Client: The target is the mRNA-degrading endonuclease toxin of a MazEF toxin-antitoxin module from Actinomycetes.

Target sequence: MSLRRGEVWTLHGYPLPVVVVSGGMYNDQPQPHSVLAMPVLTAESLEAWTVPLADGQYAVVDRIRPYPKEDFRQRQRQIDARALAEVDTLLFKILATN

Starting antibody Fv: VH: EVQLQQSGPVLVKPGASVKISCKASGYTFTDYLMHWVRQSNGKSLEWIGRILPGSGRASYKHNFKDKASLTVDKSSSTAYMELHSLTSEDSAVYYCAREELEYWGQGTTLTVSS VL: QAVVTQESALTTSPGETVTLTCRSSTGAIDEDIYANWVQEKPDHLFTGLIAGTRQRFPGVPARFSGSLIGDKAALTITGAQTEDEAIYFCALTEGRTTVFGGGTKLTVL

This is the structural model for those sequences.
Amino acid sequence: MSLRRGEVWTLHGYPLPVVVVSGGMYNDQPQPHSVLAMPVLTAESLEAWTVPLADGQYAVVDRIRPYPKEDFRQRQRQIDARALAEVDTLLFKILATN
Amino acid sequence: EVQLQQSGPVLVKPGASVKISCKASGYTFTDYLMHWVRQSNGKSLEWIGRILPGSGRASYKHNFKDKASLTVDKSSSTAYMELHSLTSEDSAVYYCAREELEYWGQGTTLTVSS
Amino acid sequence: QAVVTQESALTTSPGETVTLTCRSSTGAIDEDIYANWVQEKPDHLFTGLIAGTRQRFPGVPARFSGSLIGDKAALTITGAQTEDEAIYFCALTEGRTTVFGGGTKLTVL
Repeated sequence: MSLRRGEVWTLHGYPLPVVVVSGGMYNDQPQPHSVLAMPVLTAESLEAWTVPLADGQYAVVDRIRPYPKEDFRQRQRQIDARALAEVDTLLFKILATN
Repeated sequence: EVQLQQSGPVLVKPGASVKISCKASGYTFTDYLMHWVRQSNGKSLEWIGRILPGSGRASYKHNFKDKASLTVDKSSSTAYMELHSLTSEDSAVYYCAREELEYWGQGTTLTVSS
Repeated sequence: QAVVTQESALTTSPGETVTLTCRSSTGAIDEDIYANWVQEKPDHLFTGLIAGTRQRFPGVPARFSGSLIGDKAALTITGAQTEDEAIYFCALTEGRTTVFGGGTKLTVL
């Protein structure tokens, strides 16, 4: 199974889908057996660290974490390059703010 | 129609091992994980573990890690649970259930008696 | 590991609305926890009602609904019927681990 950056997937055992944000170099390594991803909400942007996606969905950027590759169930869609760039920008702001 | 058909009732002595089967039909076996659950004393349900049929990887409740071993045979769409070192405390009805707990097997009664 | 707590028994009457609750010992049930509701009828007949806290399975009567109320998962039966007399289990899943509650015996008189 190939997991690509920007793909939205449902997971076994989690109520929220996730968007993969780690790139192919990381994702295709034999270890770790996980990818980095963020939950996707369908609720309003009451969360402070979100990026709007299409169709009323939001990536929750500060909840980035590893997910085991074997837990990925069904691919739903690919988010566009603009949304990915906004995710990168917000993630770097979170990580680099002093 | 989704069906989960379990193997028949088992009577064994303490210290034995048994293997219970759960044959799935009516859906793509590898698309859904399978839970194993037991019911003792006619009421309480205990989650034992789950298995992803695609990879064969299982996760267990802590107290069942040494008691149960979950496997699958993808070619026959069958999940298996092996139970080890049985005692009378393990006497229960054992169920397989599909990922969202929406479809359950009919149950397999295990009796451990001296 | 989490302990999942449900009412041990509830009594209602036909036509009444009744709400069953499910609480985790480890904190509030939120968007990271997958709550399922399962009905057990006599002779070990198990049927799934709700997954993903809110999603009713196809074929489940519309009177059954799932929600969050405060820090708990809830199963509401709007207009209970005598056939709804059963044991109702909540199962909470976080990632790879699932924990069942003790079950609520619902009596419909």

Consultant: All structures and binding outcomes here are predictions from modeled complexes, not measurements.

Client: Numbering sequentially along each chain, round one is heavy D31->E + heavy E99->R. D31 in CDR-H1 grazes target H12 and R73. E99 in CDR-H3 packs against and hydrogen-bonds to H12, and forms a salt bridge with R73. Which way does binding move?

Consultant: Sharply downward, in the prediction, with no reliable pose. Arginine puts a positive charge beside target R73, so repulsion is plausible, though the two substitutions aren't separated.

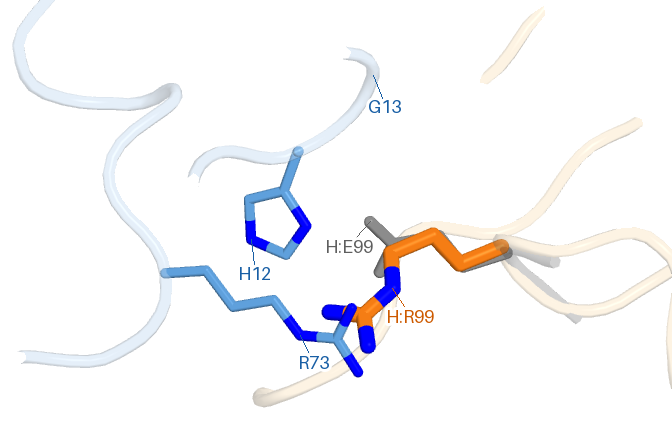
Heavy E99->R overlaid on the parent pose near target H12, G13 and R73, with the old side chain gray, the new one orange and target residues blue. Here and below, any dashes link polar atoms that lie close in one sampled model; some don't hold up in repeat predictions, and the text doesn't count them.

Client: Heavy D31->R + heavy L33->V alters that lightly touching aspartate and a CDR-H1 leucine resting against target H12. How is binding affected?

Consultant: Negatively, the model predicts, and the placement is uncertain. Arginine may repel target R73, and the shorter valine may cover H12 less well.

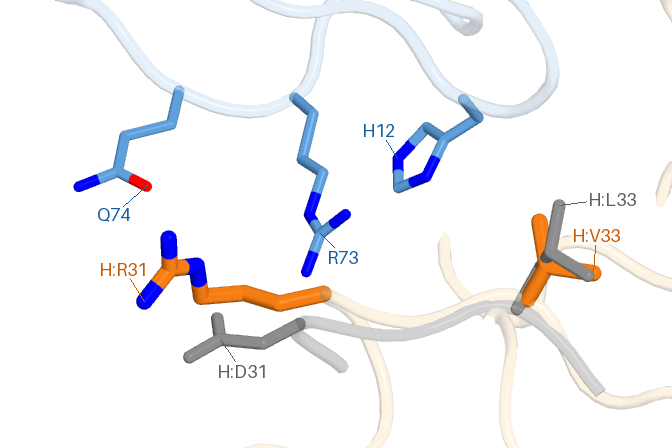
Heavy D31->R + heavy L33->V near target H12, R73 and Q74.

Client: Take heavy L52->M + light Y34->R. L52 in CDR-H2 lies against target H12 and E70, and Y34 in CDR-L1 against Y14 and P15. Would they be worth keeping?

Consultant: No, predicted binding declines steeply, leaving no trustworthy pose. Target Y14 and P15 offer a largely nonpolar loop surface that probably suits a charged arginine poorly, though the methionine may contribute.

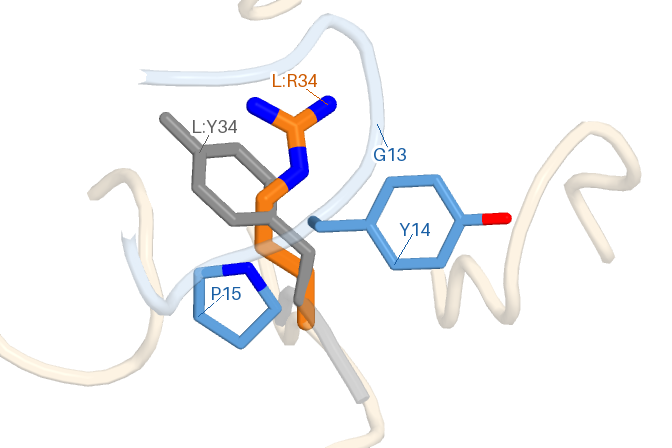
Light Y34->R overlaid on the parent pose near target G13, Y14 and P15.

Client: In heavy E99->W + light D32->Y + light R96->N, E99 pairs with target R73 and D32 with R63. R96, in CDR-L3, packs against target P68 and E70 and bridges to E70 and D71. Does the variant retain, exceed or fall short of the parent sequence's binding?

Consultant: It is predicted to fall far short, without a dependable pose. Neutral side chains replace three salt-bridging residues at once, which likely undoes the charge matching.

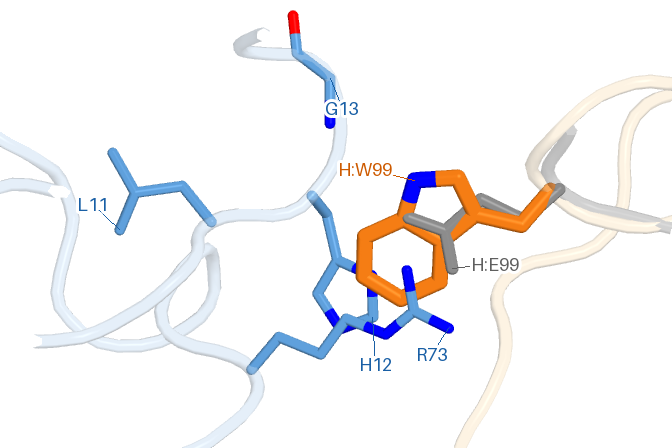
Heavy E99->W overlaid on the parent pose near target L11, H12, G13 and R73.

Client: Heavy E99->Y + light I33->Q changes the partner of target H12 and R73, plus a CDR-L1 residue that brushes P15. Stronger binder, weaker binder or no change?

Consultant: A much weaker binder by prediction, with its position unresolved. Tyrosine can hydrogen-bond but offers target R73 no negative charge. Since light I33 contributes little contact, I suspect the lost glutamate.

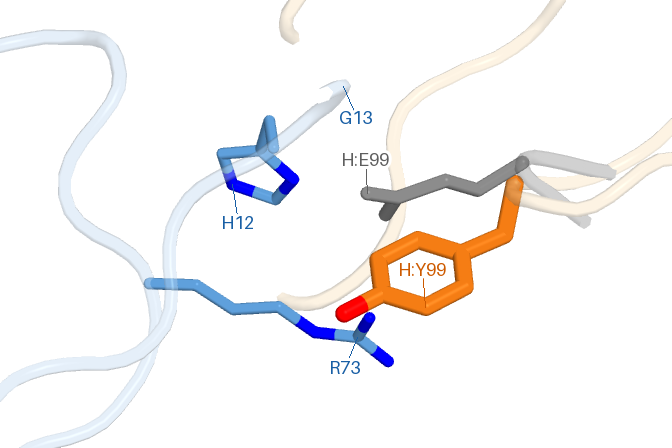
Heavy E99->Y overlaid on the parent pose near target H12, G13 and R73.

Client: Consider heavy Y32->H + light R96->K. Y32 in CDR-H1 leans on target R73, while R96 contacts P68, E70 and D71. Is the binder likely to be stickier?

Consultant: No, predicted binding is about unchanged, so the starting design remains the parent sequence. Histidine only skims target H12 and R73, lysine keeps just the E70 salt bridge, and heavy R50 loses its bridge to D71. The contacts don't explain why this costs so little, though keeping the positive charge may help.

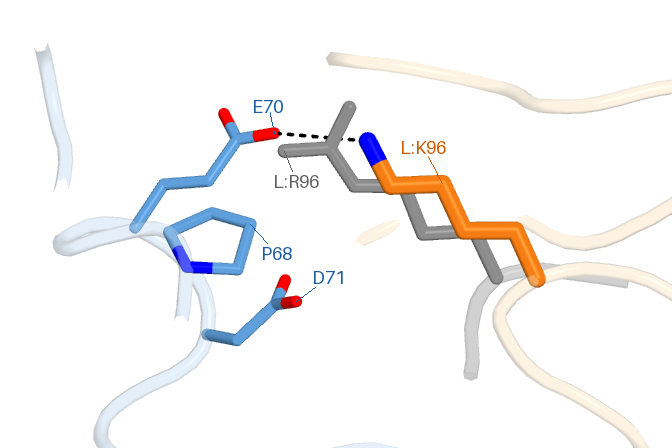
Light R96->K near target P68, E70 and D71.

Client: In heavy D31->T + heavy L52->T + heavy E100->W, D31 grazes target H12 and R73, L52 packs against H12 and E70, and E100 in CDR-H3 pairs with R73. What is the direction of any change?

Consultant: Predicted binding deteriorates, and no convincing pose emerges. Two acids near target R73 disappear and threonine offers less packing surface than leucine; any of these could matter.

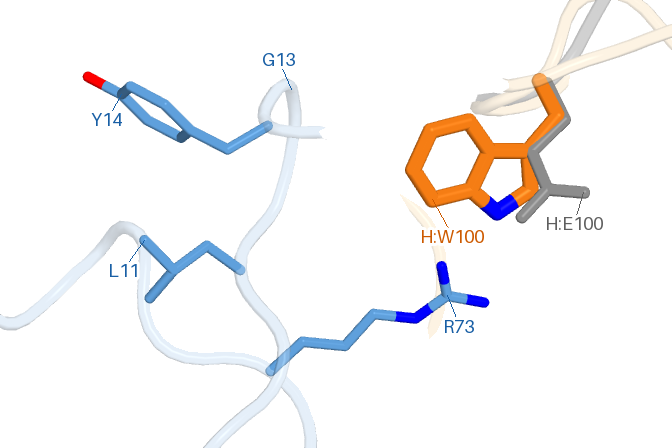
Heavy E100->W overlaid on the parent pose near target L11, G13, Y14 and R73.

Client: Now heavy R57->S + light I33->V + light Y34->M. R57 in CDR-H2 packs and forms a salt bridge with target E70, I33 brushes P15, and Y34 covers Y14 and P15. What happens to binding?

Consultant: It is predicted to improve, and this becomes the parent sequence. Serine hydrogen-bonds to target E70, valine still brushes P15, and methionine packs against Y14 and P15. A flexible, nonpolar side chain may fit that loop well, and E70 seems content with a neutral donor, but no substitution can take sole credit.

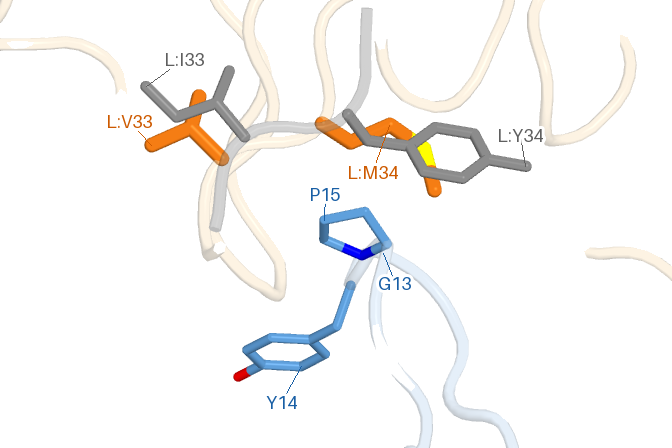
Light Y34->M + light I33->V near target G13, Y14 and P15.

Client: Light E31->D + light D32->E swaps two CDR-L1 acids. E31 now only skims target P15 and L16, and D32 pairs with R63. Is the swap worth adopting?

Consultant: Yes, modeled binding improves, and both substitutions carry forward. D31 packs against target L16 and forms a salt bridge with R63, while E32 keeps its own. The charge is unchanged, so the gain may come from how the two acids are positioned.

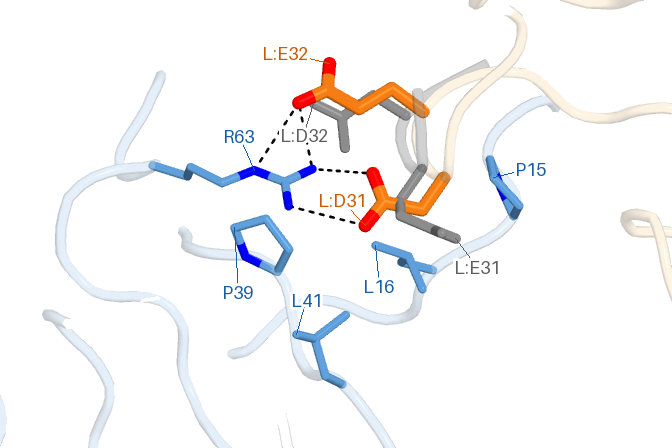
Light D32->E + light E31->D near target P15, L16, L41 and R63.

Client: With heavy S57->V + heavy E99->Y, S57 hydrogen-bonds to target E70, and E99 holds H12 and R73. Does the variant match, exceed or fall short of the parent sequence?

Consultant: It falls far short in the prediction, with no credible pose. Valine's side chain cannot hydrogen-bond. This tyrosine has also accompanied a large drop alongside a different substitution, which strengthens the inference that E99 matters.

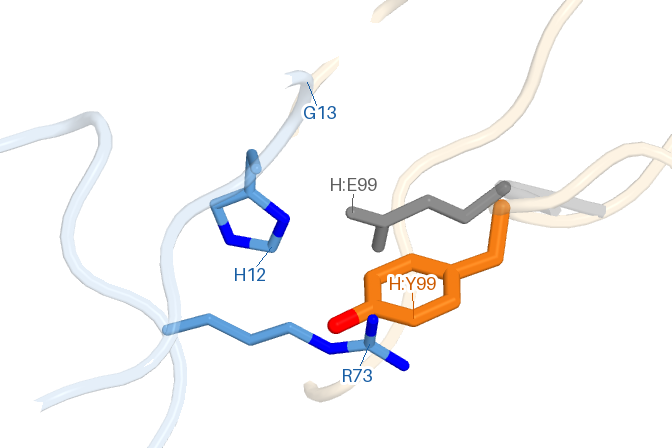
Heavy E99->Y overlaid on the parent pose near target H12, G13 and R73.

Client: How would you sort heavy E100->D + light F57->L: stronger, weaker or unchanged? E100 bridges to target R73, and F57 in CDR-L2 has no lasting target contact.

Consultant: Stronger, as computed, making it the new parent sequence. D100 keeps the salt bridge, L57 makes no lasting contact either, and a backbone hydrogen bond between light G95 and target G13 is lost. The shorter acid might hold R73 with less freedom of movement, but the contacts don't account for the gain.

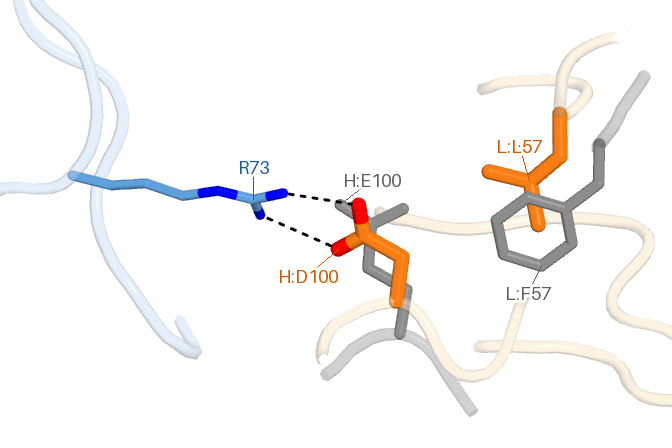
Heavy E100->D + light F57->L, shown with target R73.

Client: For heavy L33->I + light D31->N, L33 rests on target H12, while D31 packs against L16 and pairs with R63. Would this make the binder stickier?

Consultant: No, it is expected to be less sticky. Isoleucine still packs against target H12 and asparagine against L16, but that position's salt bridge to R63 is gone. Asparagine resembles aspartate without the charge, making charge the likelier cause, although isoleucine's branching could contribute.

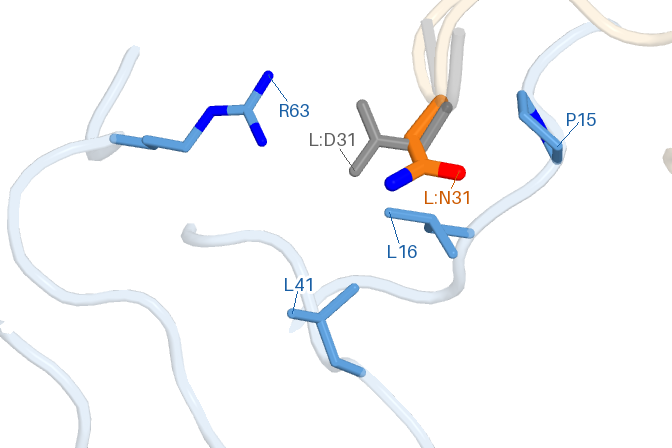
Light D31->N near target P15, L16, L41 and R63.

Client: In heavy L52->F + heavy S57->D + heavy E99->S, L52 touches target H12 and E70, S57 hydrogen-bonds to E70, and E99 engages H12 and R73. Does binding go up, go down or hold?

Consultant: The prediction is a steep drop, with no settled pose. Aspartate may repel target E70, phenylalanine may crowd the site, and serine lacks glutamate's reach and charge. Small replacements for E99 seem no more welcome than bulky ones.

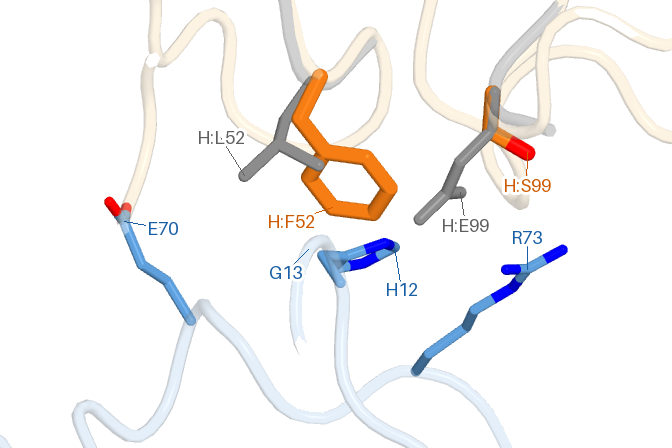
Heavy E99->S + heavy L52->F overlaid on the parent pose near target H12, G13, E70 and R73.

Client: Light D31->E + light G95->S changes the acid contacting target L16 and R63, and a CDR-L3 glycine that grazes G13. What is the effect on binding?

Consultant: Very little is predicted, and the parent sequence stays. E31 packs against target L41 instead, and S95 makes no persistent contact. Light R96 gains packing with P68, while light E32 loses a salt bridge it has with R65. Since E31 no longer bridges to R63, a nearby negative charge may matter more than that exact pairing.

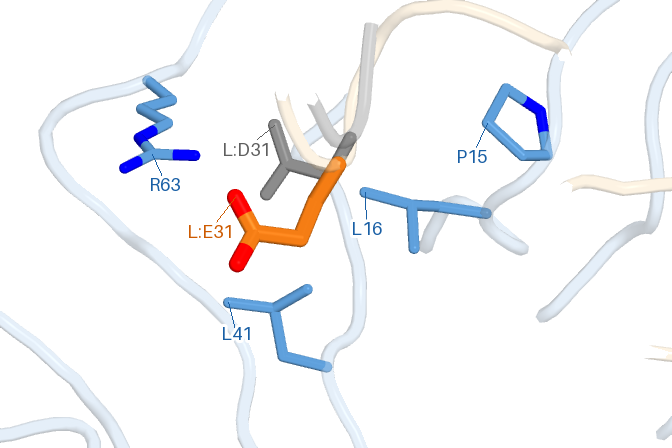
Light D31->E near target P15, L16, L41 and R63.

Client: Is heavy G54->K + light V33->I worth keeping? G54 in CDR-H2 has no regular target contact, and V33 brushes target P15.

Consultant: Not especially; predicted binding barely changes, so neither is adopted. Lysine finds no stable partner and isoleucine brushes P15 as valine does, probably because both positions are peripheral.

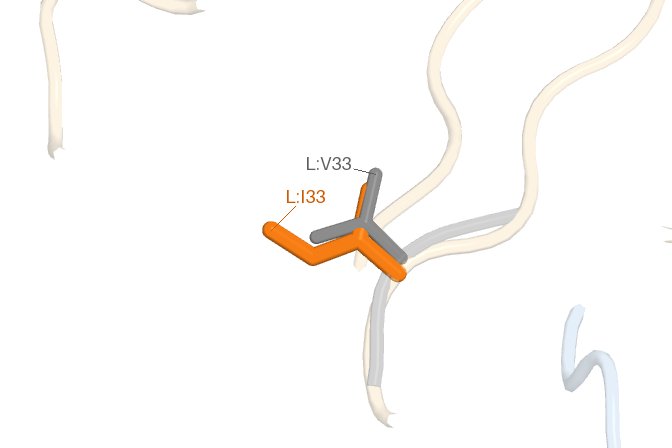
Light V33->I, with no target residue close enough to be drawn.

Client: Consider heavy D100->N + light D31->A + light E32->D. D100 pairs with target R73, and D31 contacts L16 and R63. E32 packs against and hydrogen-bonds to Y14, and bridges to R63 and R65. Does this retain, exceed or fall short of the parent sequence's binding?

Consultant: It is predicted to fall far short. N100 loses steady contact, A31 merely skims target P15, L16 and R63, and D32 keeps only the R65 bridge. Heavy E99 also stops packing against R73, though heavy R50 regains its bridge to D71. Removing two charges and shortening a third acid likely leaves the target's arginines poorly matched.

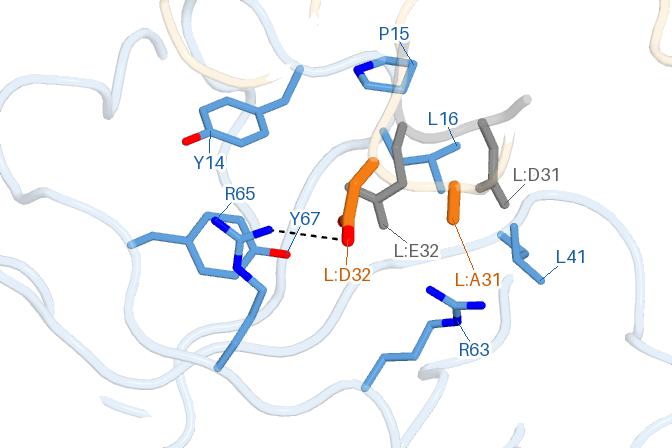
Light E32->D + light D31->A near target Y14, P15, L16, R63 and R65.

Client: Which design comes out best, and what does this target want?

Consultant: The best carries heavy R57->S + heavy E100->D + light E31->D + light D32->E + light I33->V + light Y34->M + light F57->L. Its predicted binding is far better than the starting design's, with moderate confidence in the interface.

Final sequence: VH: EVQLQQSGPVLVKPGASVKISCKASGYTFTDYLMHWVRQSNGKSLEWIGRILPGSGSASYKHNFKDKASLTVDKSSSTAYMELHSLTSEDSAVYYCAREDLEYWGQGTTLTVSS VL: QAVVTQESALTTSPGETVTLTCRSSTGAIDDEVMANWVQEKPDHLFTGLIAGTRQRLPGVPARFSGSLIGDKAALTITGAQTEDEAIYFCALTEGRTTVFGGGTKLTVL

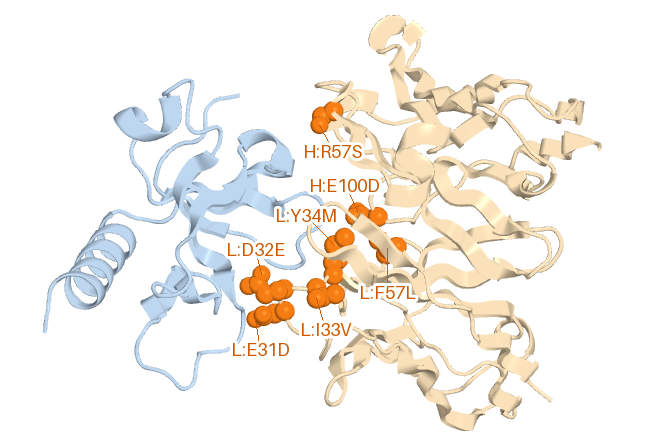
The whole final complex, with the target pale blue, the binder pale orange and side chains that differ from the start as orange spheres.

The predictions favor acids facing the target's arginines: heavy E99 and D100 at R73, light D31 at R63, and light E32 at R63 and R65. Every variant replacing heavy E99, which also hydrogen-bonds to target H12, fares far worse, though each carries other substitutions.

Around the target loop from H12 to P15, they favor nonpolar packing: heavy L33 and L52 against H12, and light M34 against G13, Y14 and P15, with light T93 also touching G13. At helical E70 and D71, they favor a positive residue at light 96, with a small hydrogen-bond donor at heavy 57 sufficing beside E70.

On this evidence, avoid neutralizing or reversing those acids, placing arginine against target Y14 and P15, or putting an acid opposite E70.